The surface of the bacterial cell division protein DedD that the binder covered was a largely nonpolar helical patch, bordered by a pair of arginines on one side and a loop bearing a glutamate on the other. The binder was a 66-residue minibinder with three helices.

Target sequence: MSKRPTWDAYFLGLMHEVSKRATCDRGRSGCIVVQGKQIVCSGYVGSPPGLPHCDEVGHLMKKITDGAGNASDHCLRTIHAEQNAIAQAARHGISLEGATLYCRMEPCRRCAMLIMASGVKRVVCEKRYHSGQETREMFSAGGITLEVIEDVVLGYE

Starting design: NAAARHRRRRATMFILLKALGSGKPEDYREAIRELRELAAGVPPGSPAWKMLKLAVRLLQAELEAQ

Predicted complex (target, then binder):
């Protein structure tokens, strides 16, 4: 590789640094959103402002069934990094039209909904998520490019 | 119109964030109603219309899974 990272490698590195602030031990993750080579917003996994974090009080787990009938356990106490980043942009009136979003794992379907609504056009993540098939279908239908750098399906069986 | 598109996207994000944050069936139903109203304000078959209709279908699926 060259001495200077590609833009994607650089922003994935920065996303990883953001993930270090995560407050949930069930998958510390970060997110950054980039327009014109500038970071316009960021987020990490954590409870909403004003509520206890999982690191402080433990997880509040609920089984969630996706649109394909698959069940998985979710912590209801936490907001995903992607959700937090998009909420930041919305609160500050920042447009994400045409942006690239960097995250660690394929977004879940809830995050995918928000990503599509935001105007983001490209998502780059490091790892596939075993329940990510619906997200891939949504992004394909919405014209959103999804690139998985390592192409490793975490938790796939 | 970029300004109108920005306002619509921001409104859509707020609607979704509120419903998903609460997780309550009544908030999902209100979000669905609001998203349908936004969809009525854009050309049928447009990219915006398709995205809004998809958001409605996904919230309906989450509501039914509860």
């Amino acid at each position: 590789m060259s001495k200077r990272p590609t833009w994607d490698a650089y922003f994935l590195g920065l996303m990883h640094e953001v993930s270090k602030r995560a407050t949930c031990d069930r998958g510390r993750s970060g997110c950054i959103v980039v327009q014109g080579k500038q970071i316009v917003c960021s987020g990490y996994v954590g409870s909403p402002p004003g509520l206890p974090h999982c690191d402080e009080v433990g997880h509040l787990m609920k089984k969630i069934t996706d649109g394909a009938g698959n069940a998985s356990d979710h912590c209801l106490r936490t907001i995903h990094a992607e959700q937090n980043a998009i909420a930041q942009a919305a609160r500050h009136g920042i447009s994400l039209e045409g942006a690239t979003l960097y995250c660690r794992m394929e977004p879940c379907r809830r995050c995918a909904m928000l990503i599509m609504a935001s105007g983001v056009k490209r998502v780059v993540c490091e790892k596939r998520y075993h329940s990510g098939q619906e997200t891939r279908e949504m992004f394909s239908a919405g014209g959103i490019t999804l690139e998985v750098i390592e192409d490793v399906v975490l938790g796939y069986e | 119109n970029a300004a109108a598109r920005h306002r619509r996207r921001r409104a859509t994000m707020f609607i979704l964030l509120k419903a998903l944050g609460s997780g309550k069936p009544e908030d999902y139903r209100e979000a669905i109603r609001e998203l349908r109203e936004l969809a009525a304000g854009v050309p049928p078959g447009s990219p915006a219309w398709k995205m809004l209709k998809l958001a409605v279908r996904l919230l309906q699926a989450e509501l039914e899974a509860q």

All structures were computed, and every effect on binding was judged from a predicted interface rather than measured. Each trial made one change to the running best, initially the starting design. Residues cited with numbers up to 66 are the binder's, and those with higher numbers are the target's.

## Trial 1: R9A

R9, on helix 1, formed a salt bridge with target E97, touched G119 and lay near the like-charged K121. Alanine was predicted to diminish binding. The variant could not be placed reliably, but losing the salt bridge probably outweighed any relief from repulsion.

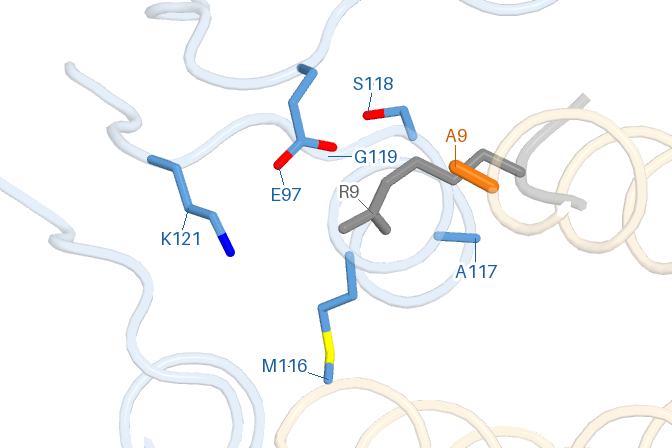
R9A near target E97, G119 and K121, with the old side chain gray, the new one orange and target residues blue. Here and below, any dashes link polar atoms that lie close in one sampled model; the discussion ignores those that don't recur across predictions.

## Trial 2: R5S

One helical turn away, R5 also paired with target E97. Predicted affinity decreased with serine. No dependable binding geometry emerged, though a short, neutral side chain would presumably be unable to replace the charge pair.

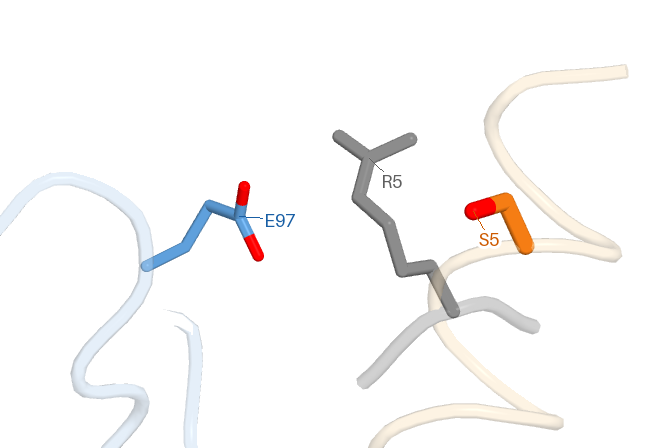
R5S beside target E97.

## Trial 3: M51T

M51, on helix 3, rested against target A117. Threonine was expected to hurt. Its contacts remained uncertain; being shorter and branched near the backbone, it may have both reached less far and suited the helix less well.

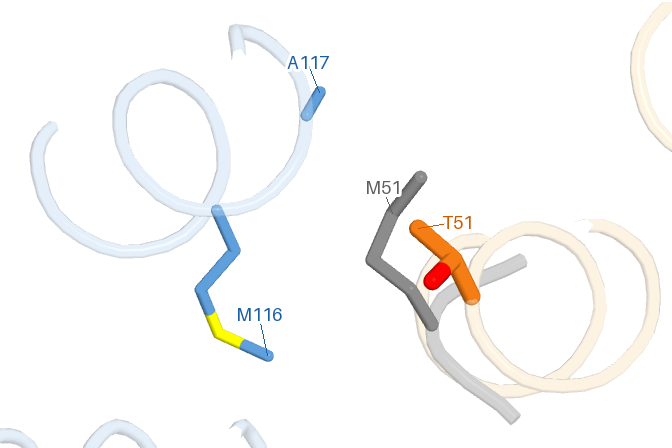
M51T with target M116 and A117.

## Trial 4: A61E

A61, also on helix 3, only grazed target R109. Glutamate was predicted to boost binding greatly, and the variant became the running best. E61 formed a salt bridge with R109, the likely source of the gain, even as H6 and R10 lost contacts around target A90, G93 and S95.

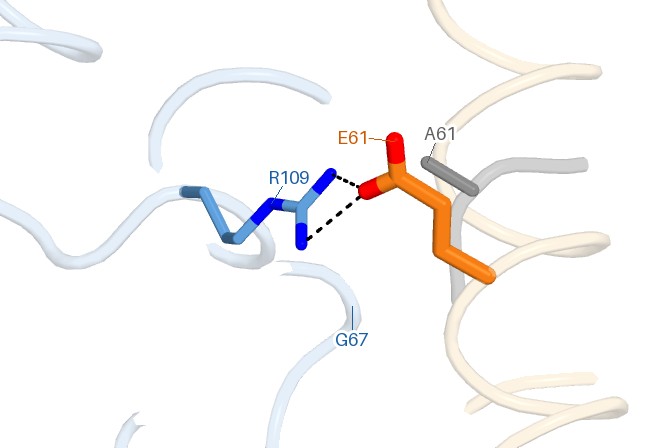
A61E beside target R109.

## Trial 5: M13H

M13, on helix 1, sat against target I86, A90 and S118. Histidine was computed to be strongly unfavorable. The binder's placement became uncertain, plausibly because a rigid, polar ring was a poor substitute for a flexible chain on this mostly nonpolar surface.

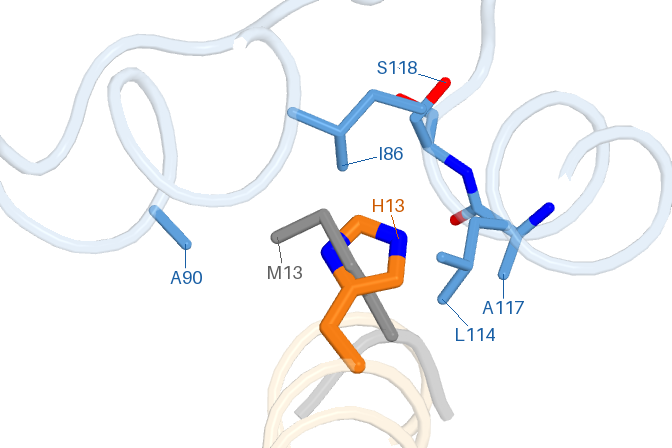
M13H among target I86, A90, L114 and S118.

## Trial 6: R9M

In the running best, R9 paired with target E97 and lay along A117, S118 and G119. With methionine, predicted affinity decreased. The binder shifted, and M9 merely brushed these residues and M116. Together with R9A, this suggested that the position needed arginine's charged tip, which a long nonpolar chain could not replace.

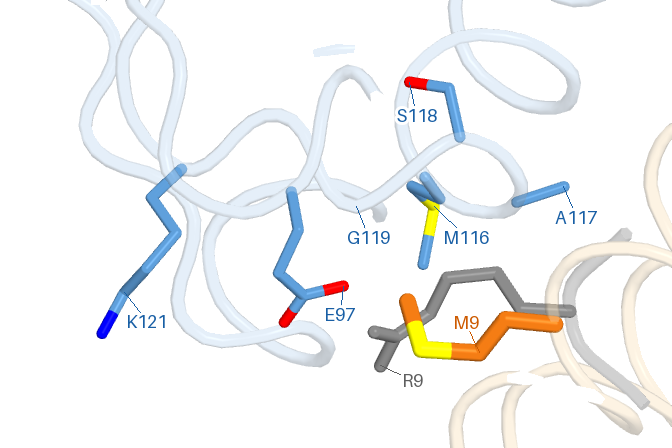
R9M near target E97, A117, S118 and G119.

## Trial 7: A55F

A55, on helix 3, contacted only target M113. Phenylalanine was expected to help substantially and was carried forward with A61E. Its ring covered M113, M116 and A117, while binder M13, L20 and L54 gained contacts with target L114, M113 and M116, respectively. The ring probably filled nonpolar space that alanine had left open.

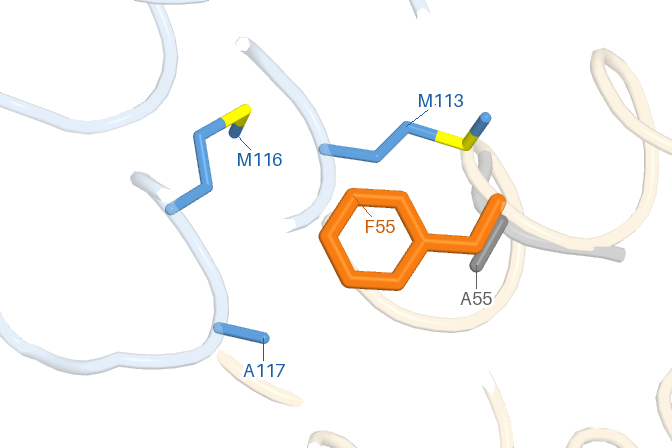
A55F with target M113, M116 and A117.

## Trial 8: E62Y

E62, near the end of helix 3, formed salt bridges with target R109 and R110. Tyrosine was predicted to diminish binding sharply. It lay against both arginines and M113, while binder M13 traded contacts with L114 and A117 for one with A90. Aromatic packing apparently could not make up for the lost charge pairs.

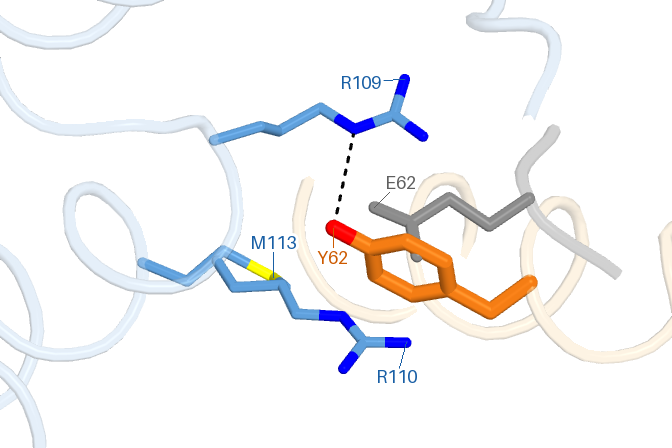
E62Y with target R109, R110 and M113.

## Trial 9: M13W

M13 now touched target I86, L114, A117 and S118. Predicted affinity decreased steeply with tryptophan. W13 lost L114 but added A89, A90, L96 and a hydrogen bond to the backbone of A117, so the contacts did not readily explain the result. As with histidine, a rigid ring may have fitted less comfortably than methionine.

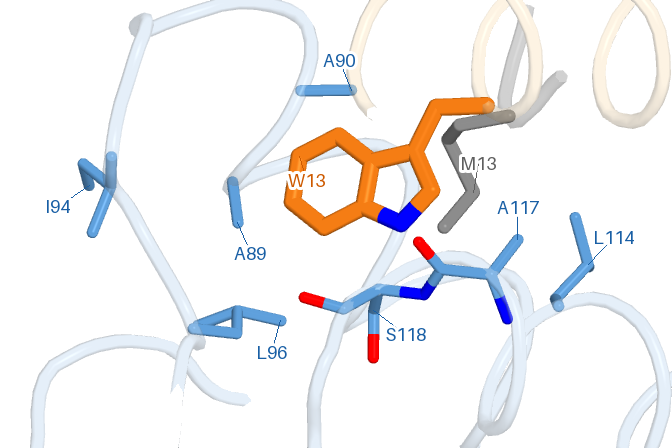
M13W among target A89, A90, L96, L114 and A117.

## Trial 10: E62K

This change reversed the charge of E62, the partner of target R109 and R110. It was computed to be highly unfavorable. No trustworthy arrangement of the complex was obtained, consistent with lysine turning attraction to the arginines into repulsion.

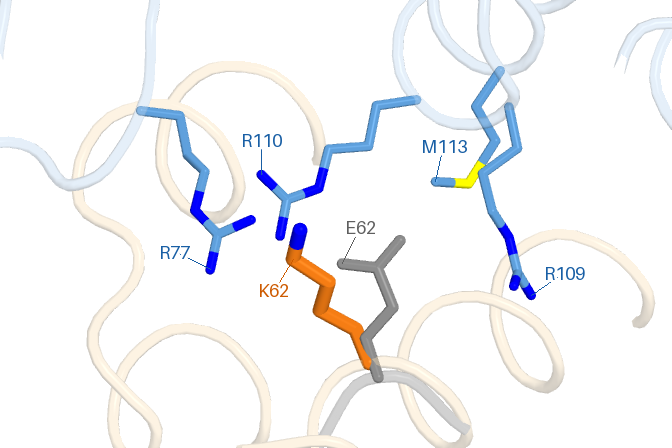
E62K overlaid on the running best's pose, near target R109 and R110.

## Trial 11: P44E

P44 lay in a binder loop with no persistent target contact. Glutamate left predicted affinity essentially unchanged and was not kept. E44 likewise formed no lasting contact, so the position was probably too far from the interface to matter.

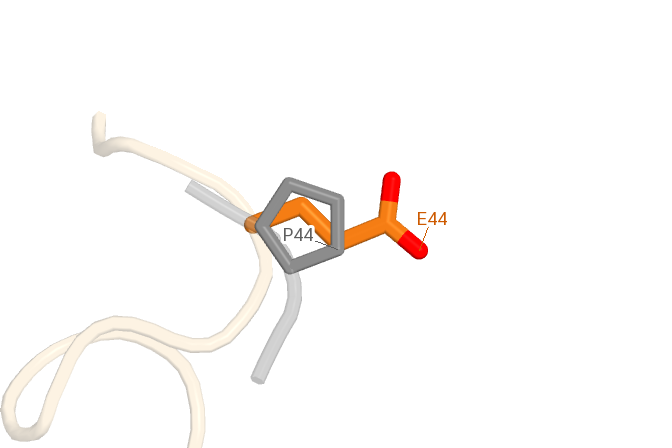
P44E, with no target residue close enough to be drawn.

## Trial 12: F55Y

F55 covered target M113, M116 and A117. Adding a hydroxyl to make tyrosine was expected to hurt. Y55 retained M116 and hydrogen-bonded to the backbone of A117, but it left M113, and binder M13 and L54 lost contacts too. Accommodating the hydroxyl may have disturbed the surrounding nonpolar packing.

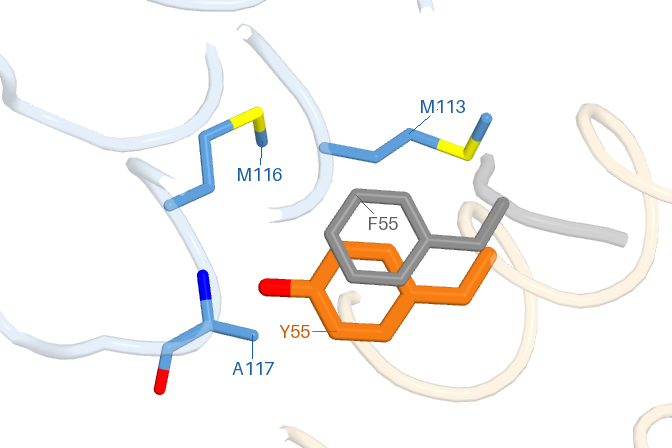
F55Y against target M113, M116 and A117.

## Trial 13: E62I

E62, still bridging target R109 and R110, was replaced by isoleucine. The change was predicted to diminish binding. I62 touched only R110, and binder M13 and L58 also lost contacts. All three substitutions here pointed to a need for negative charge, although the contacts did not show why isoleucine cost less than tyrosine.

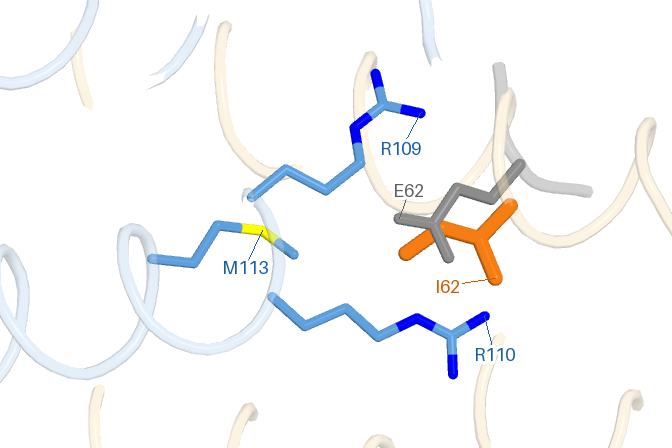
E62I near target R109, R110 and M113.

## Trial 14: F14W

F14, on helix 1, leaned on target A90. Tryptophan was computed to be roughly neutral, and phenylalanine stayed. W14 reached R91 as well as A90, and binder R9 regained G119, but the extra contact seemed to add little.

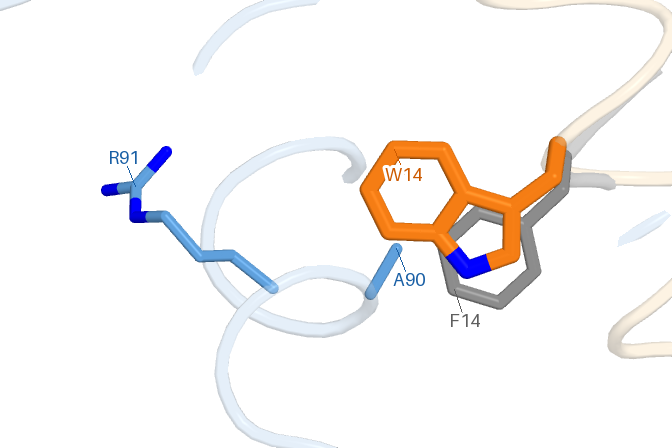
F14W beside target A90 and R91.

## Trial 15: L16E

L16, on helix 1, nestled against target M113 and L114. Glutamate was expected to hurt badly. The variant had no well-defined position on the target, probably because burying a charge against nonpolar side chains strips away its water without supplying a partner.

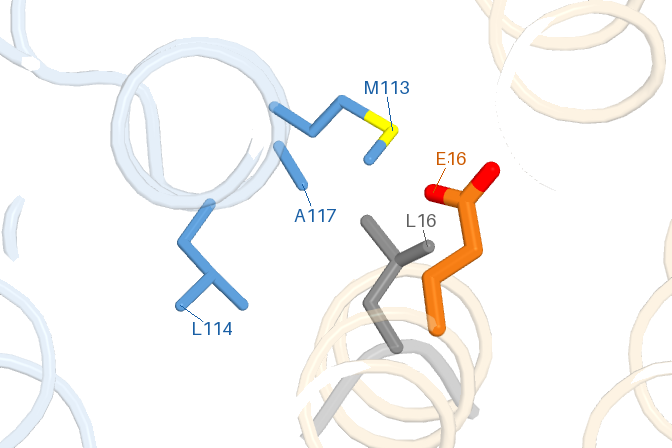
L16E overlaid on the running best's pose, near target M113, L114 and A117.

## Trial 16: L20W

L20, a turn further along helix 1, touched target R110, M113 and L114. Predicted affinity increased with tryptophan, which joined the running best. W20 kept the same partners and may have covered them more fully with its broad ring. Elsewhere, H6 and R9 gained hydrogen bonds to the target backbone at G93 and A117, which could also have contributed.

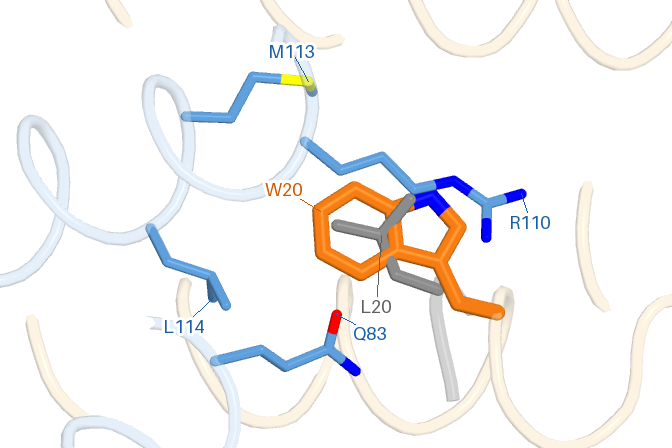
L20W with target R110, M113 and L114.

## Trial 17: L16M

L16 still contacted target M113 and L114. Methionine was predicted to make little difference to binding and was not retained. M16 touched only M113, which binder L59 now also reached, while M13 lost A90. Set beside L16E, this suggested that nonpolar character mattered more here than exact shape.

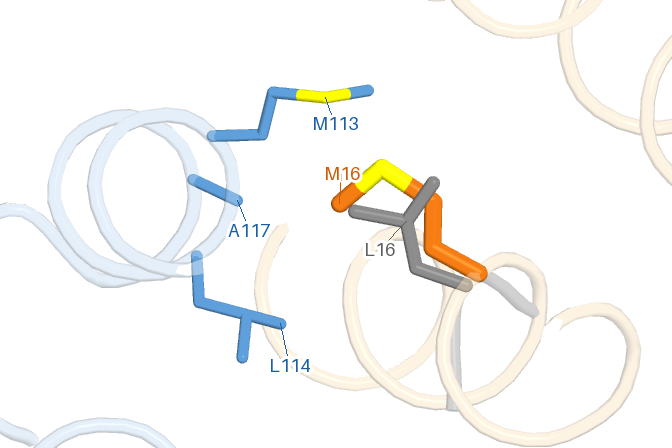
L16M near target M113, L114 and A117.

## The overall best design

The best design carried A55F+A61E+L20W, and its predicted affinity was far higher than that of the starting design, with a confidently modelled interface.

Final sequence: NAAARHRRRRATMFILLKAWGSGKPEDYREAIRELRELAAGVPPGSPAWKMLKLFVRLLQEELEAQ

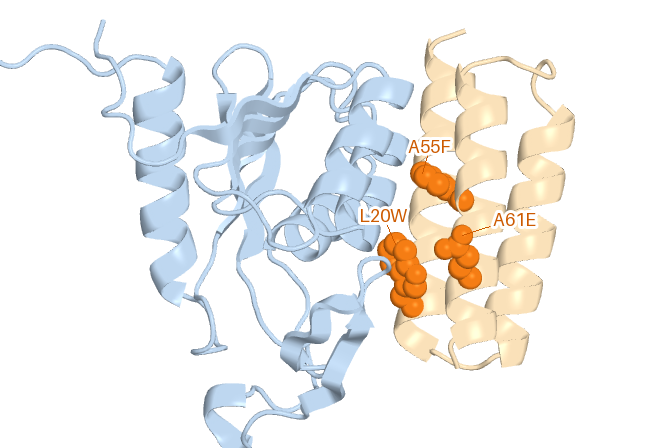
The final complex, with the target pale blue, the binder pale orange and the side chains of A55F+A61E+L20W as orange spheres.

Against this target, the predictions favored a nonpolar center flanked by complementary charges. At the center, around target M113, L114, M116 and A117, they preferred flexible methionine at binder position 13, leucine or methionine at 16, tryptophan at 20, methionine over threonine at 51 and phenylalanine at 55. On the flanks, they favored arginines at 5 and 9 facing target E97, and glutamates at 61 and 62 facing target R109 and R110.

The predictions argued against removing or reversing those charges, and against placing polar groups in the center, even a single hydroxyl at 55. Aromatic bulk was computed to be useful at 20 and 55 and enlarging the ring at 14 to be neutral, whereas rings at 13 and 62 were best avoided.